A tryptophan sat at the heart of this site on an ArsR/SmtB family transcription factor from Photobacterium, with an arginine beside it and a largely hydrophobic helical surface around it.

Target sequence: MNTEQATTLFDSLSSGVRLDAWRLLVKAGFEGKVAGEMAREMDIAPNALSFHLKAMLHAGLVSVEQQGRFQRYRANIPVMMDLIAYLTENCCAGETDTECHPDKLSACCPDNRSKRN

The starting minibinder, 76 residues long: SMSIEEIEEAIEFIEALKKRLEKQKKFAERILKKNPDLSDKQKKQLKILIELIDSLQEFFEKEKKKLEKEKKKLSS

Structure prediction before any mutation:
């Protein structure tokens, strides 16, 4: 995972709707949820949710399985684990007690990994 | 189906992942606490990171509980 990929993924989750959808899919576990069920639980129009789910699918945050006329979505847990590791490891050079500057979160930064100095 | 040994190995793996996530969460919380002058964007990004970590902790706790139930069934 590189900085451009990580920034794209993280910015995608800065939407309140997309973050709520992510949390709902995580609560569903490996079974996931059908898009129609999600829309009802989130109290959002199905076509509005579909727009967000497709964006999350293209970003790689979720997967989709066609089940007849229904679409079942699942959270991509490995991608999220990689994102969190990238954001925290690069920002802090992988050290747990090293003070990480706040300015480096938005620019936690391709240059830290490619330049160890 | 998993053997008891495979279930125990999976539980240990999950516990290691949860410990790593907890350290990453504590780190993000520390940044928020020690840097009151963060921009609104930076604060939002850190809060979202913490929420994502919490969501994964809930996921792994549920998976661990499922494995513990399966182990108990195989042991009886």
């Amino acid at each position: 995972m590189n900085t451009e990929q990580a920034t794209t993924l993280f910015d995608s989750l800065s939407s309140g709707v997309r973050l709520d959808a992510w949390r709902l899919l995580v609560k569903a576990g490996f079974e996931g949820k059908v898009a129609g069920e999600m829309a009802r639980e989130m109290d959002i129009a199905p076509n509005a949710l579909s727009f967000h789910l497709k964006a999350m699918l293209h970003a790689g945050l979720v997967s989709v399985e066609q089940q007849g006329r229904f679409q079942r979505y699942r959270a991509n847990i490995p991608v999220m684990m990689d994102l969190i590791a990238y954001l925290t490891e690069n920002c802090c050079a992988g050290e747990t007690d090293t003070e990480c500057h706040p300015d480096k979160l938005s620019a936690c930064c391709p240059d830290n990994r490619s330049k160890r100095n | 189906s998993m053997s008891i040994e495979e279930i125990e190995e999976a539980i240990e793996f999950i516990e290691a992942l949860k410990k790593r996530l907890e350290k990453q969460k504590k780190f993000a919380e520390r940044i928020l606490k020690k840097n009151p002058d963060l921009s609104d964007k930076q604060k939002k990004q850190l809060k979202i990171l913490i929420e994502l970590i919490d969501s994964l902790q809930e996921f792994f706790e549920k998976e661990k509980k499922k494995l513990e139930k399966e182990k108990k069934k195989l042991s009886s």

Every structure and binding outcome here is a computed, presumably reasonable guess, not a measurement. Each trial modified the best design so far, called the template. Replaced residues always belong to the binder, and the residues they touch to the target.

## Trial 1

I53L+K62E changed two residues on binder helix 2. I53 had rested on target I84, and K62 had hydrogen-bonded to the backbone of K27. Its status: predicted affinity diminished versus the template. No reliable pose emerged, so contacts could not explain the loss.

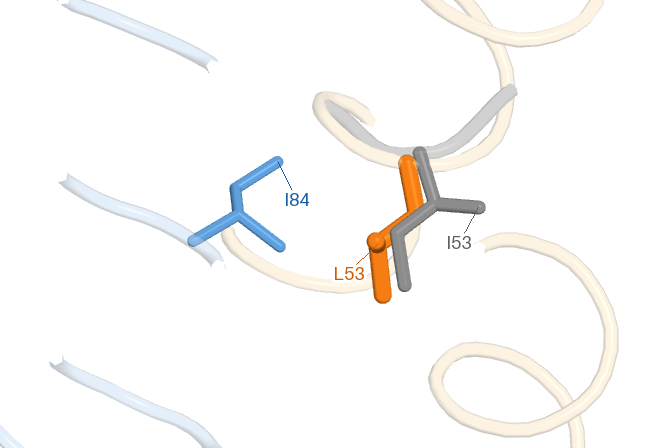
I53L beside target I84, with the old side chain gray, the new one orange and the target's residues blue. The close-ups each come from a single predicted structure, whose polar contacts are dashed; the text goes by what most predictions agree on, which may be fewer bonds.

## Trial 2

L52A+I53T shrank two neighbors. L52 had touched target F10, L13, W22 and M80, and I53 had touched I84. With both in place, the binder was predicted to outperform the template, and succeeded it. A52 kept W22 and M80, T53 grazed I84, and binder Q42, K44 and I48 gained contacts. Less bulk may have let the helix settle better.

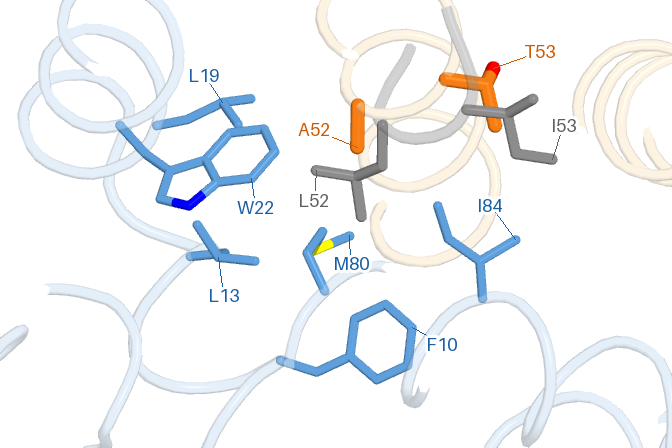
L52A+I53T among target F10, L13, L19, W22, M80 and I84.

## Trial 3

Further along helix 2 came L56D+F60I. L56 had lain against target W22 and I77, and F60 against M81. In the modelled complex, this variant bound far less favorably than the template. It had no trustworthy pose. Burying a charge among hydrophobic residues was a likely cost, though F60I may have contributed.

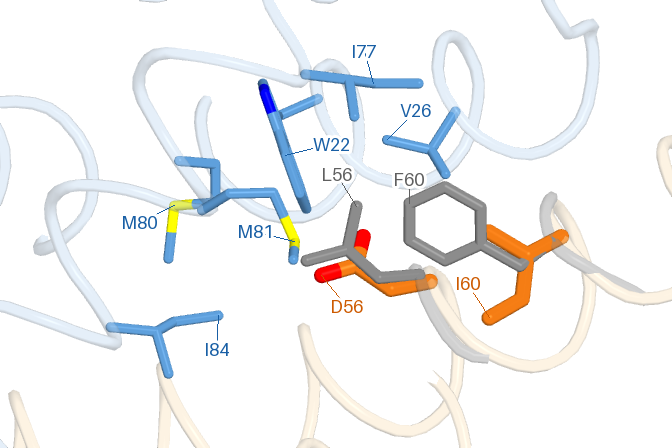
L56D+F60I laid onto the earlier design's pose, near target W22, I77, M80 and M81.

## Trial 4

K41L+Q45A+L49V+K62R ran along helix 2. The lysines had only brushed target D111 and K27, respectively, while Q45 had touched F10, and L49 both I84 and L87. I'd call this set a predicted winner, and it became the template. L41 met F10 and D111, A45 kept F10, and V49 lay on L87 and T88. R62 hydrogen-bonded to the backbones of V26 and K27. Arginine's multiple donors and the extra cover for F10 plausibly helped.

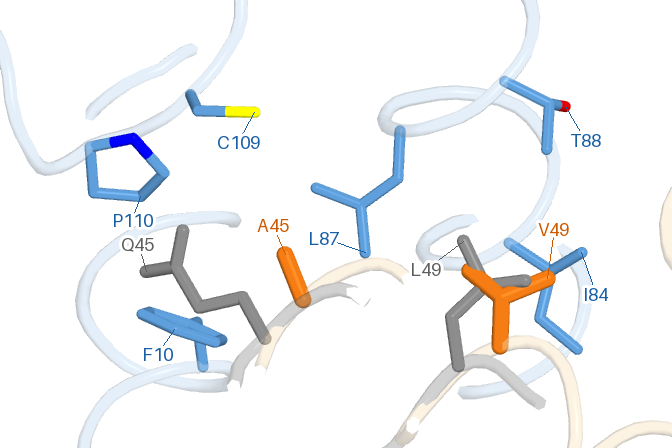
L49V and Q45A near target F10, I84, L87 and T88.

## Trial 5

F27L+F60W altered an aromatic on each helix. F27, on helix 1, had covered target T88, C92 and C100, and F60 had touched M81. Predicted affinity fell below the template's. L27 no longer reached C100, and W60 traded M81 for I77, so either could have loosened the fit.

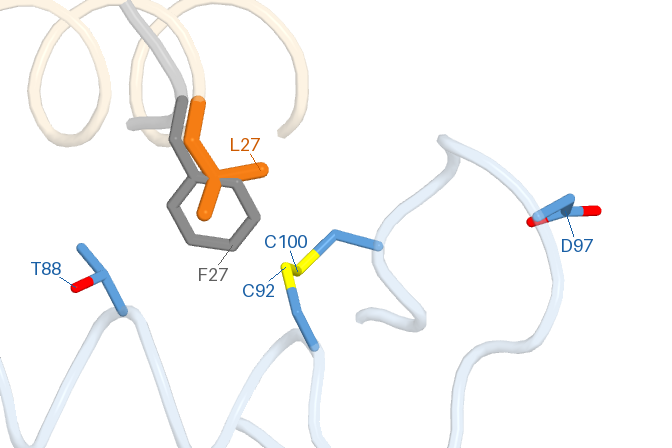
F27L with target T88, C92, D97 and C100.

## Trial 6

Next came I31Q+E51I. I31, on helix 1, had touched target C100, while E51, on helix 2, had touched L19 and formed a salt bridge with R23. With these replacements, the binder was expected to outperform the template, and both were kept. Q31 skimmed C100 and L105, and I51 lay against L19 and R23. Nonpolar packing on leucine and the arginine's carbon chain may have outweighed the lost bridge.

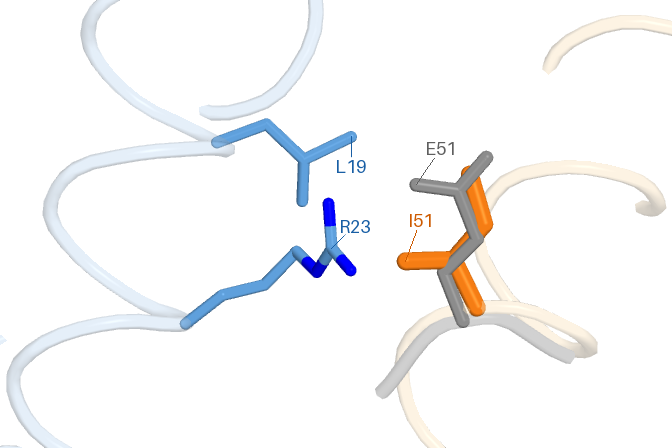
E51I against target L19 and R23.

## Trial 7

L41R+L46D put charges early in helix 2, where L41 had touched target D111 and N112, and L46 had touched L105. In the computed complex, the variant bound about as favorably as the template, which stayed. The pose shifted, with R41 touching F10 and pairing with D11, while D46 found no stable partner. Gain and loss perhaps cancelled.

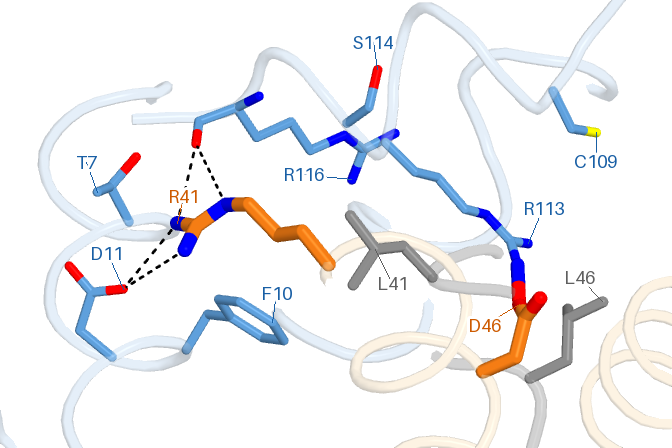
L41R+L46D with target residues including F10, D11 and C109.

## Trial 8

In K23R+A52P, K23 on helix 1 had lacked a steady partner, while A52 had nestled against target W22, M80 and I84. I'd call this pair a predicted loser by a wide margin. R23 brushed G94 and E95, and P52 kept W22 and M80. Proline lacks the backbone hydrogen-bond donor a helix needs, so it probably strained helix 2.

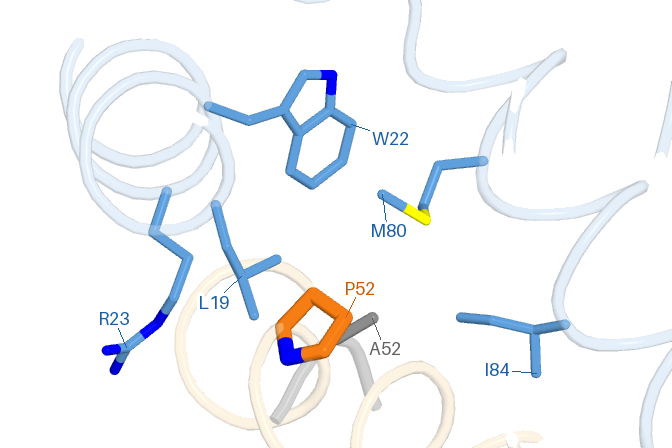
A52P near target W22, M80 and I84.

## Trial 9

L21E+I48M+S55F+E63V spanned both helices. L21 had touched target M81, I48 had met F10 and L13, S55 had faced W22 and V26, and E63 had rested on F30. Its status: predicted affinity greatly diminished versus the template. Three positions kept their partners, but F55 spread over L19, W22 and R23, while binder I51 lost R23 and A52 lost W22. The ring may have crowded its neighbors, and a charge beside M81 could also have hurt.

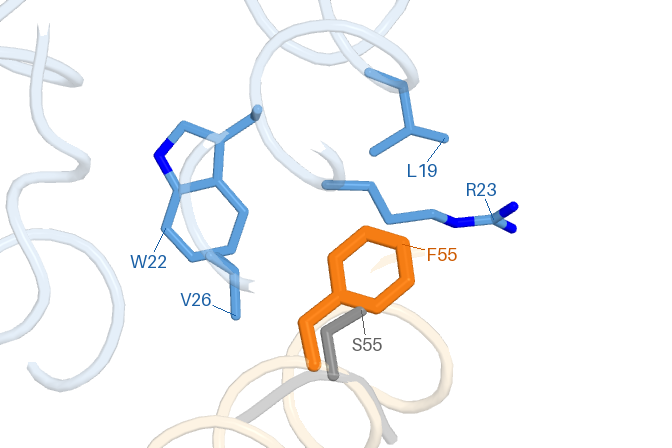
S55F with target L19, W22, R23 and V26.

## Trial 10

F27W+Q42A followed. F27 had covered target T88, C91, C92 and C100, while Q42, early in helix 2, had touched L105 and C109 and hydrogen-bonded to S106. With both in place, the binder roughly matched the template in prediction, and neither was kept. W27 held T88 and C91, and A42 only grazed L105 and S106. The thinner contacts did not explain the tie.

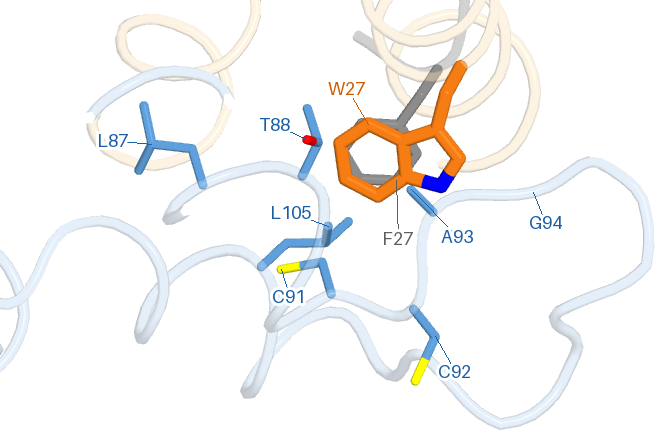
F27W near target T88, C91, C92 and L105.

## Trial 11

F27E+N35Y+L41I+R62W also reached the binder's loop, where N35 had skimmed target L105. F27 had covered T88 and nearby cysteines, L41 had touched D111 and N112, and R62 had bonded to the V26 and K27 backbones. As modelled, the variant bound less favorably than the template. I41 met F10 and D111, but E27 scarcely reached T88 and C92, and Y35 and W62 had no lasting contacts. Losing the ring's packing and the arginine's hydrogen bonds likely mattered.

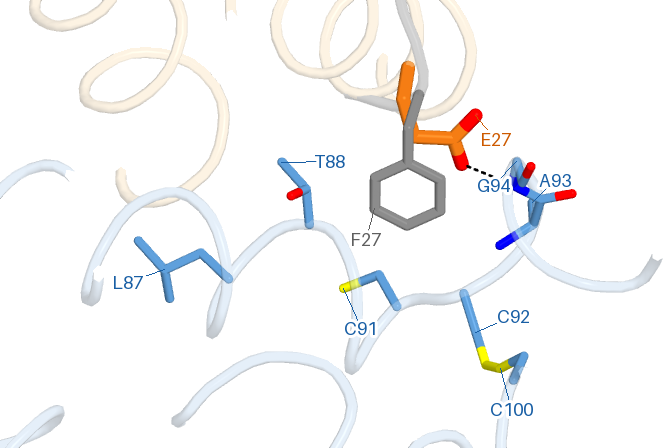
F27E near target T88, C91, C92 and C100.

## Trial 12

Q42S+I48V+T53Y+F59I resized four helix 2 residues. Q42 had engaged target L105, S106 and C109, I48 had met F10 and L13, and T53 had touched I84. F59 had lain across V26, G29, F30 and I77. I'd call this a heavy predicted loss. Without a dependable pose, crowding by Y53 and the missing F59 ring remained only guesses.

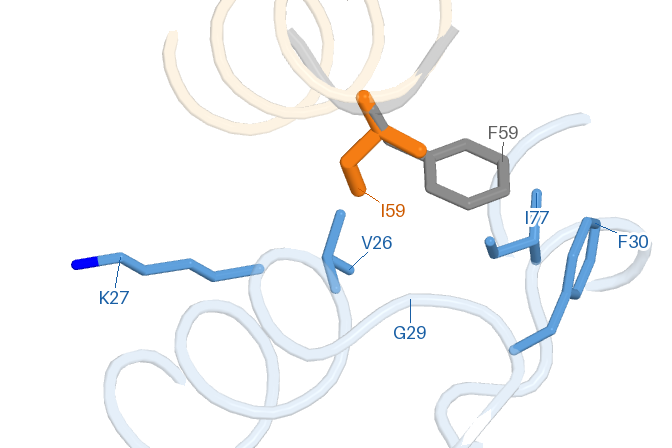
F59I laid onto the earlier design's pose, near target V26, G29, F30 and I77.

## Trial 13

A45M+A52L enlarged two helix 2 alanines. A45 had touched target F10 and L87, and A52 had touched W22, M80 and I84. Predicted affinity dropped far below the template's. Both kept their partners, with M45 adding P110 and L52 adding L13, yet binder I48, S55 and L56 each lost a contact. The bulk may have propped the helix away, echoing trial 2.

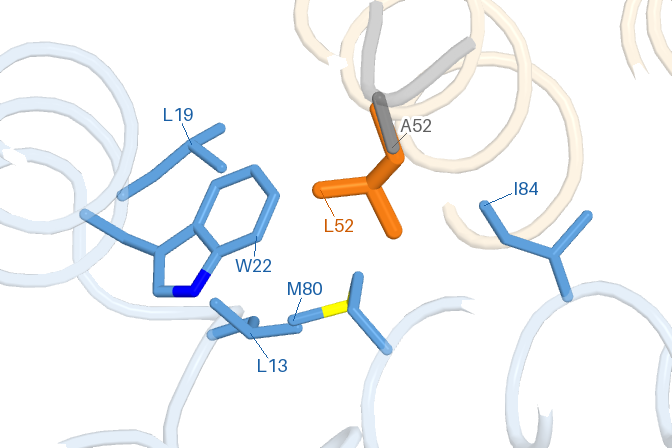
A52L among target L13, L19, W22, M80 and I84.

## Trial 14

In S55D+E61Q, both on helix 2, S55 had faced target W22 and V26, while E61 had no regular partner. So changed, the binder was predicted to outperform the template, and took its place. D55 formed a salt bridge with R23, and Q61 stayed unengaged. Pairing with the arginine was the likelier benefit, although neither replacement was tried alone.

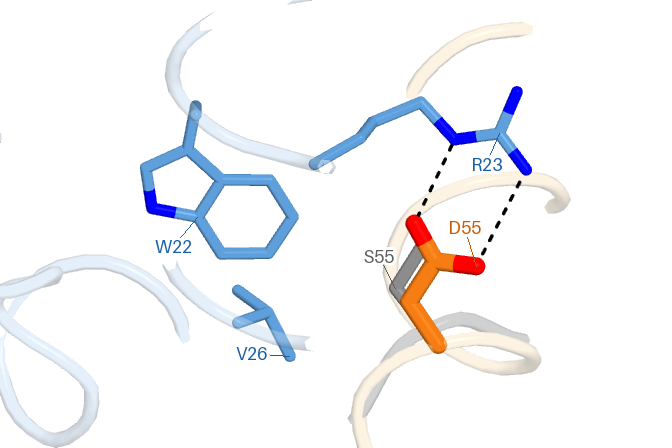
S55D with target W22, R23 and V26.

## Trial 15

F27M+L38H+L41F+L56Q involved both helices and the loop. F27 had covered target T88 and C100, and L38 had brushed L105. L41 had met C109 and P110, and L56 had rested on W22 and I77. In the modelled complex, this variant bound far less favorably than the template. The pose moved, M27 merely skimmed T88, H38 lost touch and F41 met F10. Q56 sat against W22, I77 and M80, probably a poor setting for a polar amide.

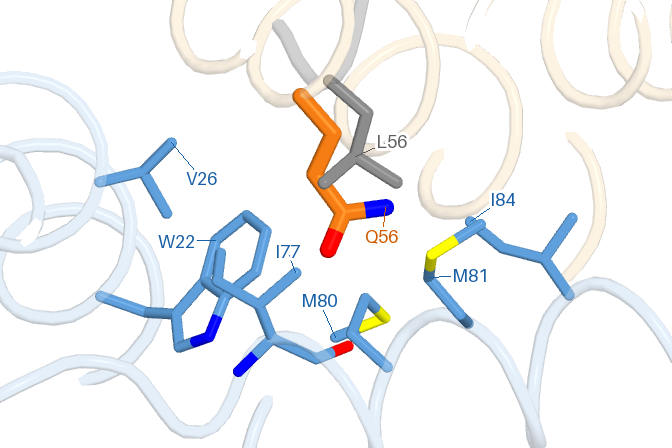
L56Q near target W22, I77 and M80.

## Trial 16

L21Y+A45I+D55F+R62Q altered both packing and polar contacts. L21 had touched target M81, A45 had touched F10, D55 had paired with R23, and R62 had bonded to the V26 and K27 backbones. I'd call it a large predicted loss against the template. In a shifted pose, Y21 added I84, I45 moved to L87, F55 covered L19, W22 and R23, and Q62 simply leaned on K27. Extra bulk and lost polar anchors plausibly combined.

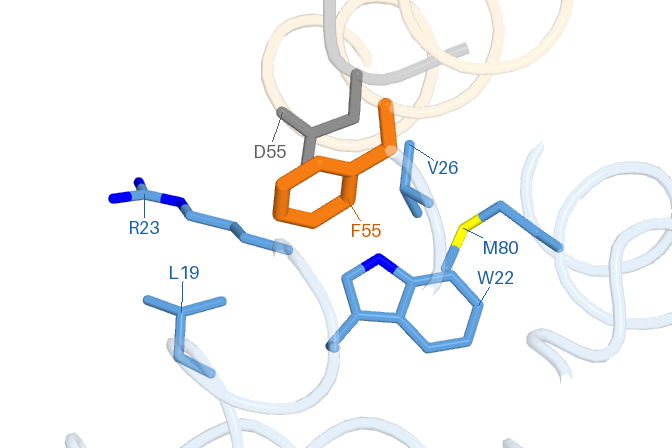
D55F near target L19, W22 and R23, with the old binder laid onto the new pose.

## The resulting design

The best design came from trial 14. It carried I31Q+K41L+Q45A+L49V+E51I+L52A+I53T+S55D+E61Q+K62R and was predicted to bind far better than the start, with a confidently modelled interface.

Final sequence: SMSIEEIEEAIEFIEALKKRLEKQKKFAERQLKKNPDLSDLQKKALKIVIIATDDLQEFFQREKKKLEKEKKKLSS

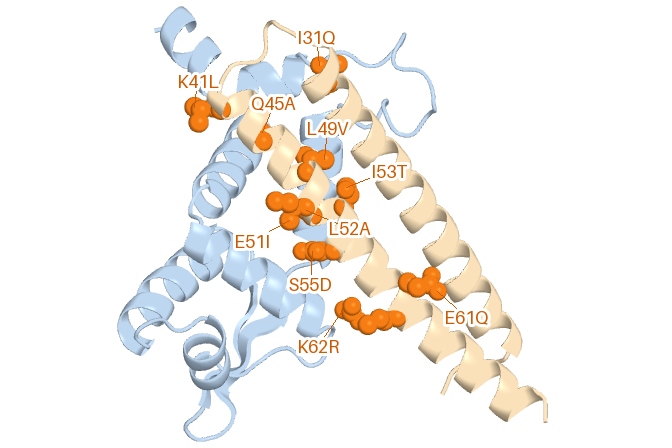
The final complex, with the target pale blue, the binder pale orange and side chains that differ from the start as orange spheres.

Because replacements always came in groups, the lessons for single positions are inferences. The predictions favored a helix 2 with compact side chains: A52 against target W22 and M80, A45 against F10, V49 against L87 and T53 against I84. Larger hydrophobic residues completed that face, with binder I48 on target F10 and L13, L56 on W22 and I77, F59 on F30 and I77, and F60 on M81. Helix 1 added L17 and L21 on target M81, and an aromatic at position 27 over T88.

They also favored two polar anchors: binder D55 paired with target R23, with I51 packed alongside, and binder R62 bonded to the target backbone at V26 and K27. Designs fared worse in prediction when they carried bulk at binder position 45, leucine or proline at 52, phenylalanine at 55, a polar residue at 56, a nonaromatic at 27, or no positive side chain at 62.